Researcher: The site on this target, a DUF2493 domain-containing protein from Hyphomicrobiales, is largely helical and mixes greasy side chains with positive charges. How does a nanobody cover leucine and methionine while also accommodating the arginines beside them?

The target sequence is: MTKALICGGRNVGRTDPRVAGSQAGLELRKASAERMFVSKKMDELHQAKNFTLIIAGNEGGAERLGAQWGAANKVVVQLFERKKSSRESVIQRNTRMLDEAAPELVIAFGGGESTQALLVEANRRGVAVLEFALPKD

The starting nanobody, numbered sequentially rather than by an antibody scheme, is: EVQLVESGGGLVQAGGSLRLSCVASGITISGDWLAWYRQPPGNERDWVATILDDELEYADSVKGRFTVSRDNAKNTLYLQMNSLEPEDTATYYCWDFDNFIWGQGTLVTVSS

The two are predicted to dock like this:
Amino acid sequence: MTKALICGGRNVGRTDPRVAGSQAGLELRKASAERMFVSKKMDELHQAKNFTLIIAGNEGGAERLGAQWGAANKVVVQLFERKKSSRESVIQRNTRMLDEAAPELVIAFGGGESTQALLVEANRRGVAVLEFALPKD
Amino acid sequence: EVQLVESGGGLVQAGGSLRLSCVASGITISGDWLAWYRQPPGNERDWVATILDDELEYADSVKGRFTVSRDNAKNTLYLQMNSLEPEDTATYYCWDFDNFIWGQGTLVTVSS
Repeated sequence: MTKALICGGRNVGRTDPRVAGSQAGLELRKASAERMFVSKKMDELHQAKNFTLIIAGNEGGAERLGAQWGAANKVVVQLFERKKSSRESVIQRNTRMLDEAAPELVIAFGGGESTQALLVEANRRGVAVLEFALPKD
Repeated sequence: EVQLVESGGGLVQAGGSLRLSCVASGITISGDWLAWYRQPPGNERDWVATILDDELEYADSVKGRFTVSRDNAKNTLYLQMNSLEPEDTATYYCWDFDNFIWGQGTLVTVSS
């Protein structure tokens, strides 16, 4: 029984609609591989850990895929959007996820500085962290 | 109940053609990010082709021989397979990237 927070890159599994021609096909191939990779890892971890809650921000990329995976697999999903009224930063929203949802595991797919900051803070709190690099091909 | 159901597989001689169908029920696949995969006997499931809106991409091994298409009115994904080779022998699956669901598969056997 595991509550898992999903985070990572905002471009994971996404194409850039401004890319055209043969490069659009390559973008589609790459994004498709990323989506399949996320799905496969989430399935494997769910089989091993029996997720009871998926926690995610509601931005694009890894967060969206985690939430979609949860819905498709009948796991309850708790979404954390940044609060507009308080002009909440990504870092503040991520801290709020750790505070309010109390995940037992943080799973990251790619990502940049804000993702790394979340992983560091989760680790400081004694929350288990799994980090996955995205496939190159 | 949400399902993807493949059909159209069978035994065909090298150089022949088949058209596979993947019919969705319980969901609407219009606008979904869809793909075909195949699993050769004793091997892992390999990517074949992907469709998103009007964008298509194919694995190098099938490029020029296979064509993926979609009929939204029939809630159906298709794979037209031409110039079949024995190496195309596999169970073919459709996949919906948005709903995270596989079909049951349809077996294609290409004899030499």

Modeller: It has to match that alternation, which runs through the target's L28, R29, R35 and M36, with W69 on another helix. All structures and outcomes here are computed, and none is measured in a lab. Each trial mutates the incumbent, the best design so far, and is compared with it.

Researcher: The first trial combines W33→Q and E57→Y in the binder. What do those residues touch?

Modeller: W33, in CDR1, lies against the target's T15, L28, A31, S32 and R35, and hydrogen-bonds to S32. E57, in CDR2, meets the target's G25 and R29. The double mutant ranks far lower and cannot be placed reliably, so it has no contacts to interpret. Either the lost ring or the lost charge could be responsible.

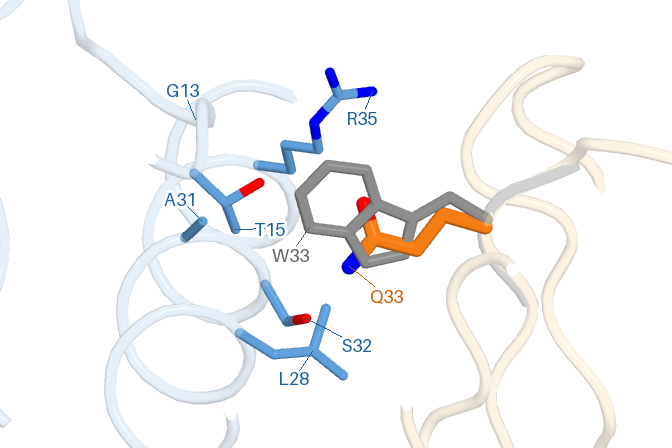
The binder's W33→Q near target T15, L28, S32 and R35, with the old side chain gray, the new one orange and target residues blue. The close-ups each come from a single predicted structure, whose polar contacts are dashed; some don't hold up in repeat predictions, and the text doesn't count them.

Researcher: What about F100→Q in CDR3?

Modeller: The binder's F100 rests against the target's S39, Q68, W69 and A72. Predicted affinity falls sharply, and the binding position becomes uncertain. A flexible amide is probably a poor substitute for a flat, nonpolar ring beside a tryptophan.

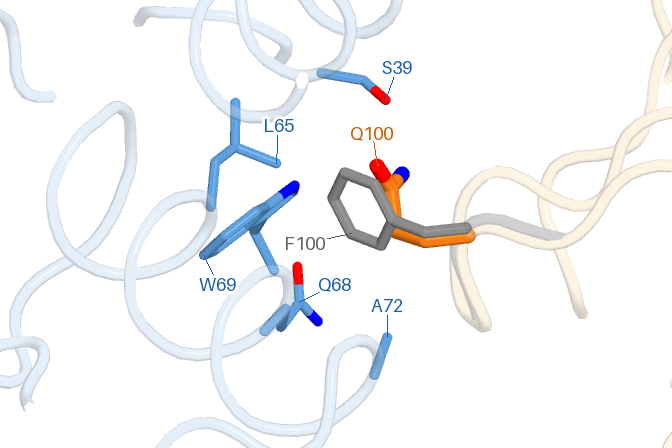
F100→Q with target S39, Q68, W69 and A72.

Researcher: And W33→S by itself?

Modeller: This replaces the ring that reaches from target T15 to R35 with a short hydroxyl side chain. The modelled interface deteriorates badly, leaving no dependable arrangement. Serine can form hydrogen bonds, but it likely offers too little nonpolar surface here.

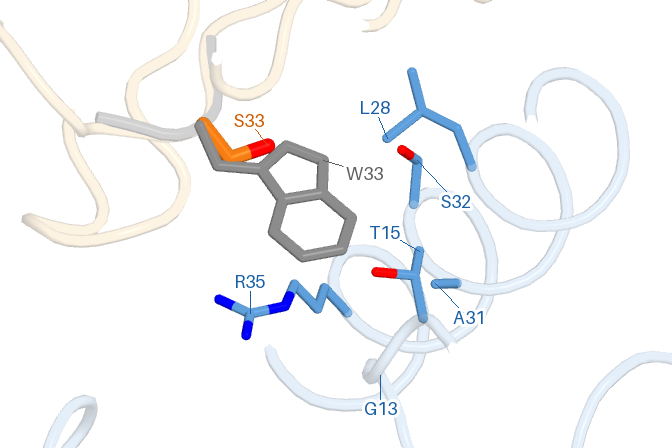
W33→S with target T15, L28, A31, S32 and R35.

Researcher: Suppose serine goes into CDR2, as E57→S.

Modeller: The binder's glutamate lies along target G25 and R29. Without it the design ranks much lower, and its docking is unresolved. I infer that a negative charge near R29 is useful, although serine also gives up reach.

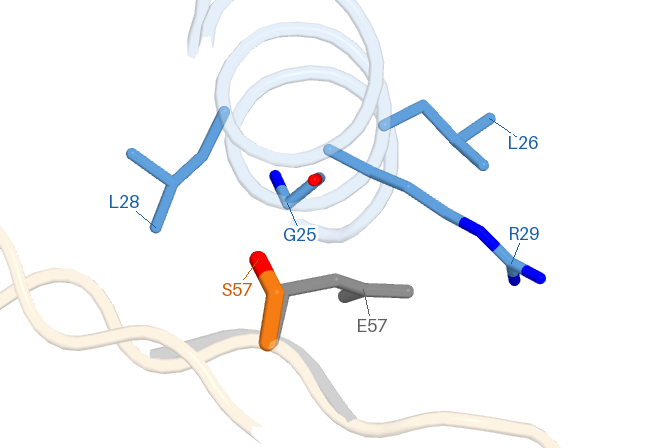
E57→S with target G25, L28 and R29.

Researcher: How does W33→F fare together with E57→Y?

Modeller: Position 33 stays aromatic but loses the ring nitrogen available to bond with target S32, while position 57 loses its acid beside R29. Predicted affinity falls steeply, with no trustworthy complex. Since both change at once, this says little about phenylalanine alone.

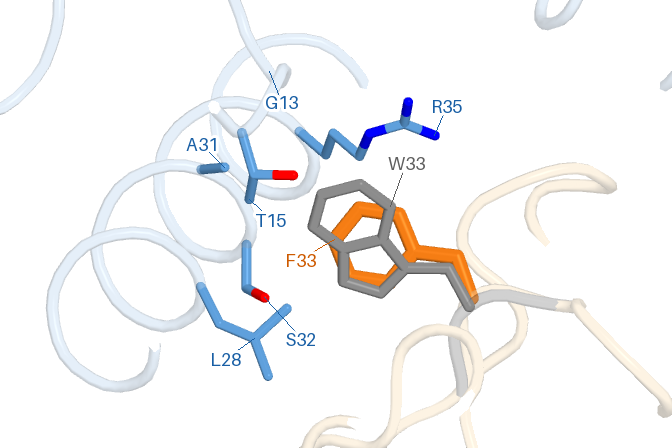
W33→F with target T15, L28, S32 and R35.

Researcher: Now pair E57→Y with F100→L.

Modeller: These affect separate patches, the glutamate's at target G25 and R29 and the phenylalanine's around W69. The pair ranks far below the incumbent, and where it would sit is unclear. Both patches may suffer, but this trial cannot divide the blame.

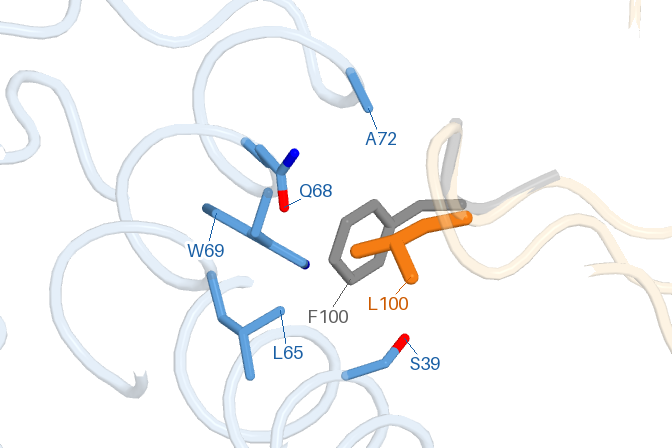
F100→L with target S39, Q68, W69 and A72.

Researcher: What does T50→I do?

Modeller: T50, in the binder's CDR2, touches target L28, so a greasier residue looks plausible. Yet the modelled interface deteriorates severely, and no firm placement emerges. The L28 contact does not explain that. Isoleucine may be too bulky, or the hydroxyl may matter with target S32 nearby.

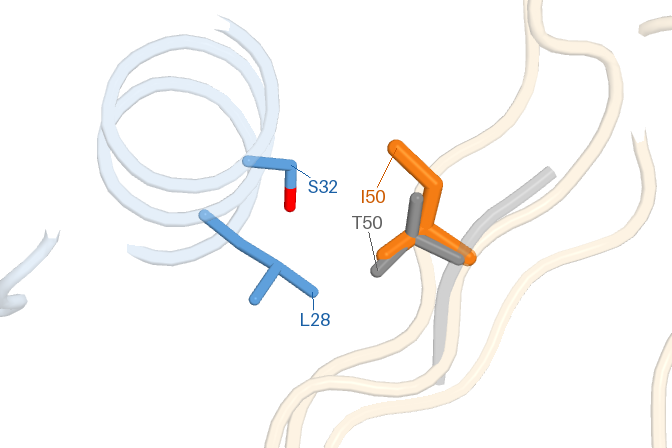
T50→I with target L28 and S32.

Researcher: Consider L52→I with E57→K.

Modeller: The binder's L52 also touches target L28, and E57 sits by G25 and R29. This variant ranks far lower, without a credible docking geometry. Lysine could repel R29, especially as the binder's K63 is already close to it. Isoleucine's different branching might contribute too.

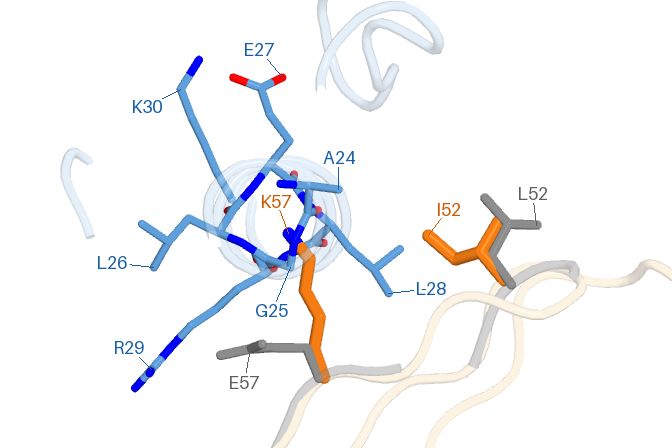
E57→K and L52→I with target G25, L28 and R29.

Researcher: What if L52→I accompanies F100→L?

Modeller: Both positions stay hydrophobic, one facing target L28 and the other S39, Q68, W69 and A72. Predicted affinity nevertheless falls a long way, and the complex is poorly defined. Shape presumably counts as well as greasiness, at one position or both.

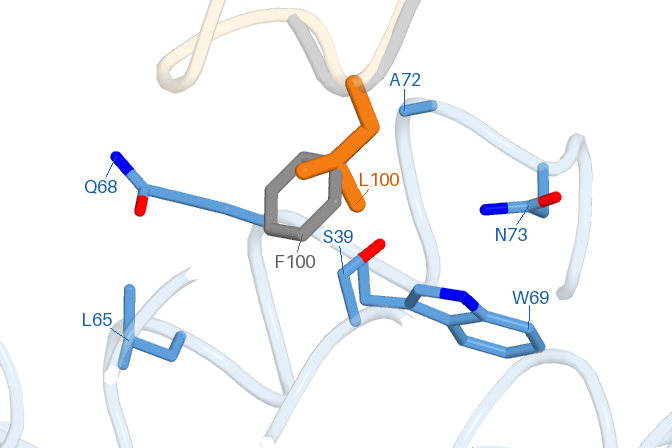
F100→L with target S39, L65, Q68, W69 and A72.

Researcher: How about N99→M?

Modeller: N99, in the binder's CDR3, only grazes target A72. The mutant ranks far lower and has no settled orientation. So faint a contact cannot account for this. Asparagine may help shape the loop that presents the binder's D98 and F100, but that is conjecture.

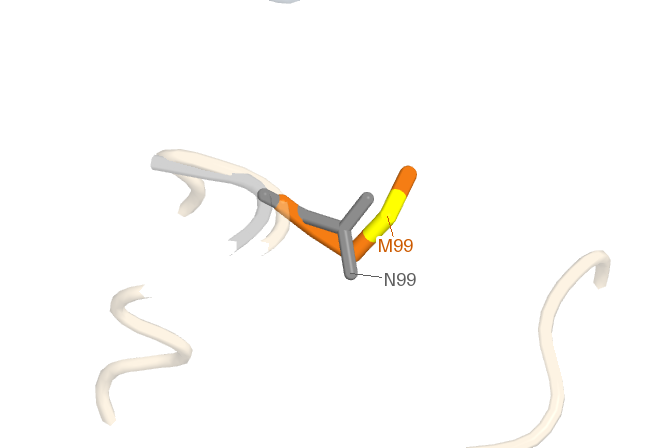
N99→M, with no target residue close enough to be drawn.

Researcher: Take F100→N.

Modeller: A short amide replaces the ring lying against target W69 and its neighbours. The modelled interface deteriorates greatly, and the binder's location is left in doubt. Like glutamine, asparagine probably fails to supply the nonpolar cover this patch needs.

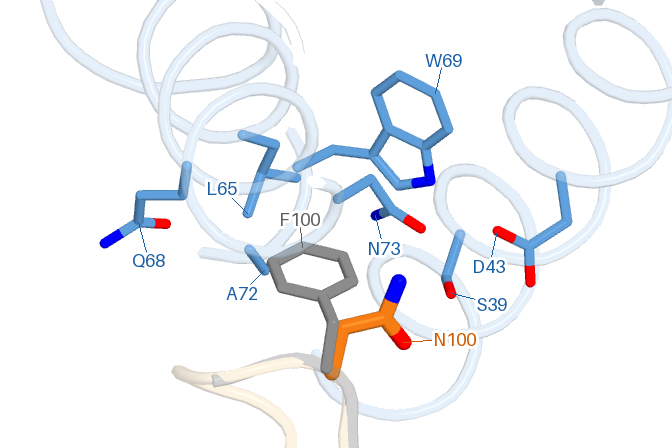
F100→N with target S39, Q68, W69 and A72.

Researcher: What happens with E57→Y alone?

Modeller: The only change is to the binder's acid beside target G25 and R29. Predicted affinity falls heavily, again without a reliable placement. Since both small serine and large tyrosine do poorly, charge is a likelier explanation than size. This mutation is enough for a large loss, so the earlier pairs containing it cannot convict their other mutations.

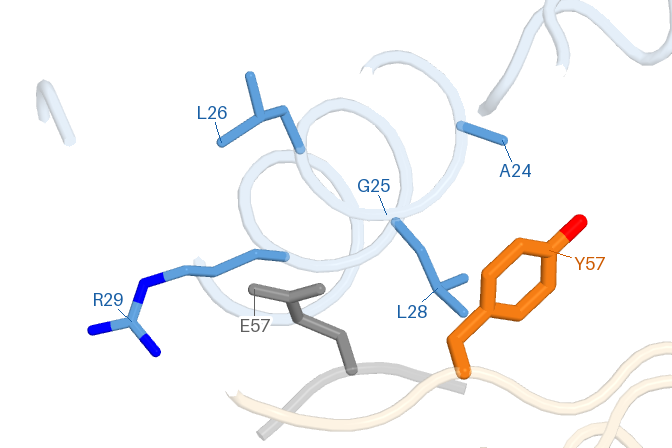
E57→Y with target A24, G25, L28 and R29.

Researcher: And F100→L alone?

Modeller: It removes the ring from target S39, Q68, W69 and A72 while keeping a hydrocarbon there. The design ranks much lower, and its fit cannot be pinned down. With glutamine, asparagine and leucine all losing, the patch appears to favor a broad aromatic face. It also leaves L52→I unjudged, as both its partners were at sensitive positions.

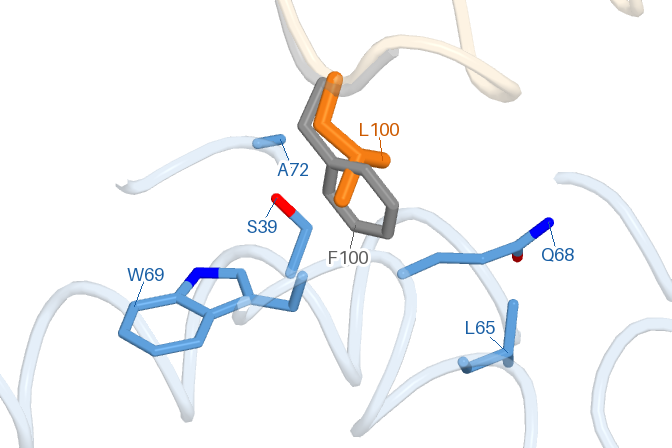
F100→L with target S39, L65, Q68, W69 and A72.

Researcher: What does W33→L give?

Modeller: It gives up the tryptophan's contacts with target T15, L28, A31, S32 and R35, including the hydrogen bond to S32. Predicted affinity rises substantially, and this design becomes the incumbent.

L33 itself touches only R35, but other binder residues gain contacts. W47 meets target S32, T50 hydrogen-bonds to S32, and E55 reaches A24. I infer that leucine lets these neighbours settle closer while keeping nonpolar bulk that serine lacks. The residue with the broadest contacts need not give the best overall fit.

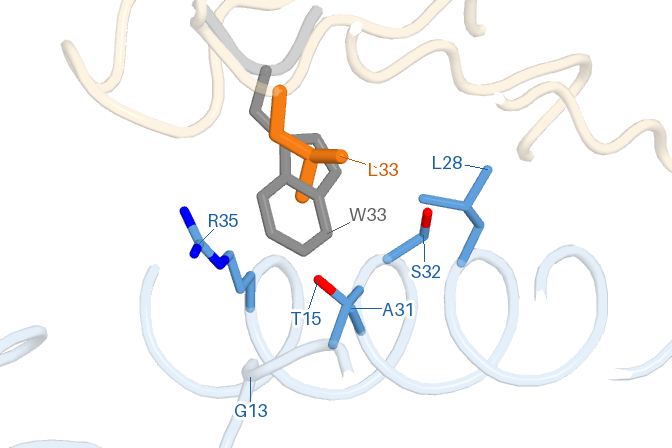
W33→L with target T15, L28, A31, S32 and R35.

Researcher: From that incumbent, what about L33→A?

Modeller: The binder's leucine lies against target R35, and alanine trims it to a methyl group. The modelled interface deteriorates drastically, with no convincing bound arrangement, so L33 stays. Alanine and serine are probably both too short to cover this spot, including the hydrocarbon stem of R35.

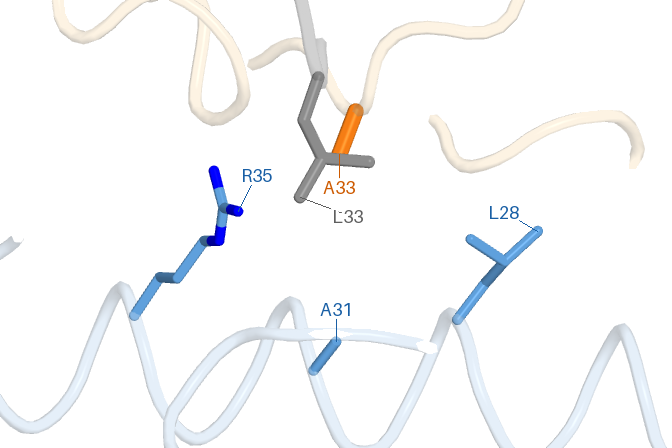
L33→A with target L28, A31 and R35.

Researcher: How does L56→F compare?

Modeller: L56, in the binder's CDR2, just brushes target G25 and L28. The variant ranks higher, and F56 joins L33 in the incumbent. Phenylalanine makes the same marginal contacts, so they do not explain the gain. It might steady the loop.

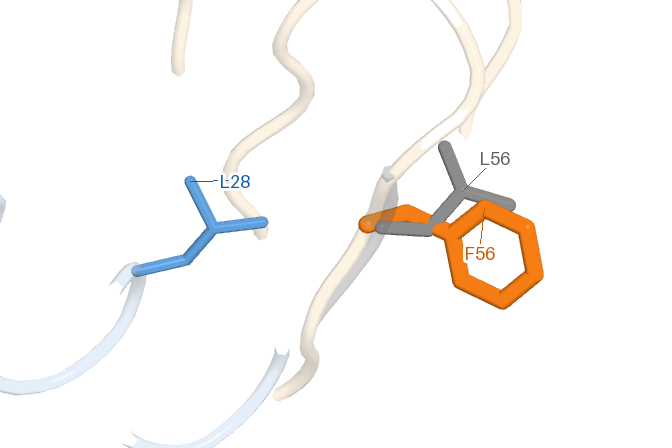
L56→F with target L28.

Researcher: And E55→T together with Y58→L?

Modeller: The binder's E55 touches target A24, while Y58 hydrogen-bonds to target R29 through its backbone. The modelled interface improves, and both mutations are carried forward. T55 keeps A24 and adds L28, and L58 retains the hydrogen bond, as a backbone interaction allows. A short, uncharged threonine plausibly suits these nonpolar neighbours better than glutamate, but neither mutation is tested alone, so the credit belongs to the pair.

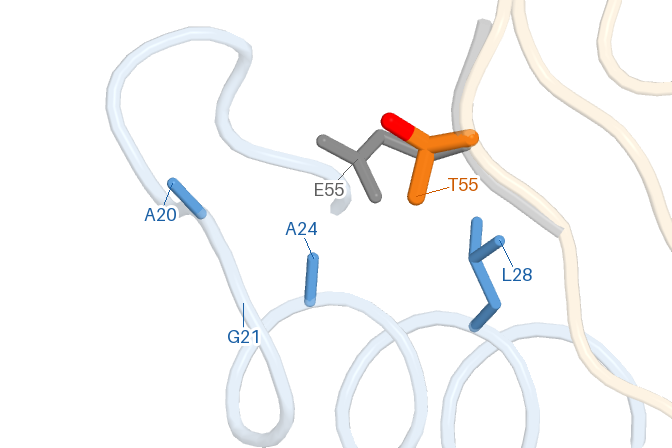
E55→T with target A20, G21, A24 and L28.

Researcher: Which design comes out best overall?

Modeller: The one carrying W33→L, E55→T, L56→F and Y58→L. It ranks far higher than the start and has a confidently modelled interface, though whether it really binds is unknown.

Its sequence is: EVQLVESGGGLVQAGGSLRLSCVASGITISGDLLAWYRQPPGNERDWVATILDDTFELADSVKGRFTVSRDNAKNTLYLQMNSLEPEDTATYYCWDFDNFIWGQGTLVTVSS

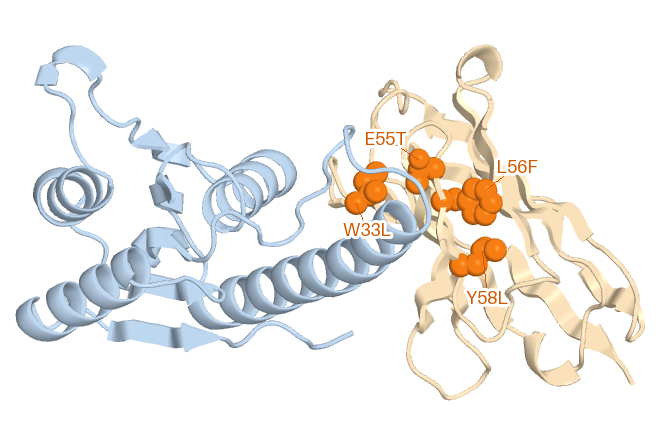
The whole final complex, with the target pale blue, the binder pale orange and the side chains that differ from the start as orange spheres.

Researcher: So what does this target want from a binder?

Modeller: The predictions favor acids facing its arginines and well-fitted nonpolar groups between them. In the final model, the binder's E57 and D60 form salt bridges with target R29, and D98 forms one with R35. The binder's Y37, W95, F97 and W102 cover target M36, and W47 meets R29 and S32. Of these binder positions, only 57 is tested by mutation.

Among the residues tried, the predictions favor an aromatic ring at binder position 100, against target W69, and a medium-sized leucine at 33, which in the final model touches T15 and R35. They favor threonine at 50, where it meets L28 and bonds to S32, and asparagine at 99 for unclear reasons. F56 and the T55 and L58 pair add to the predicted gain. They disfavor removing the acid at 57, putting an amide or leucine at 100, shrinking 33 to alanine or serine, and placing isoleucine at 50 or methionine at 99.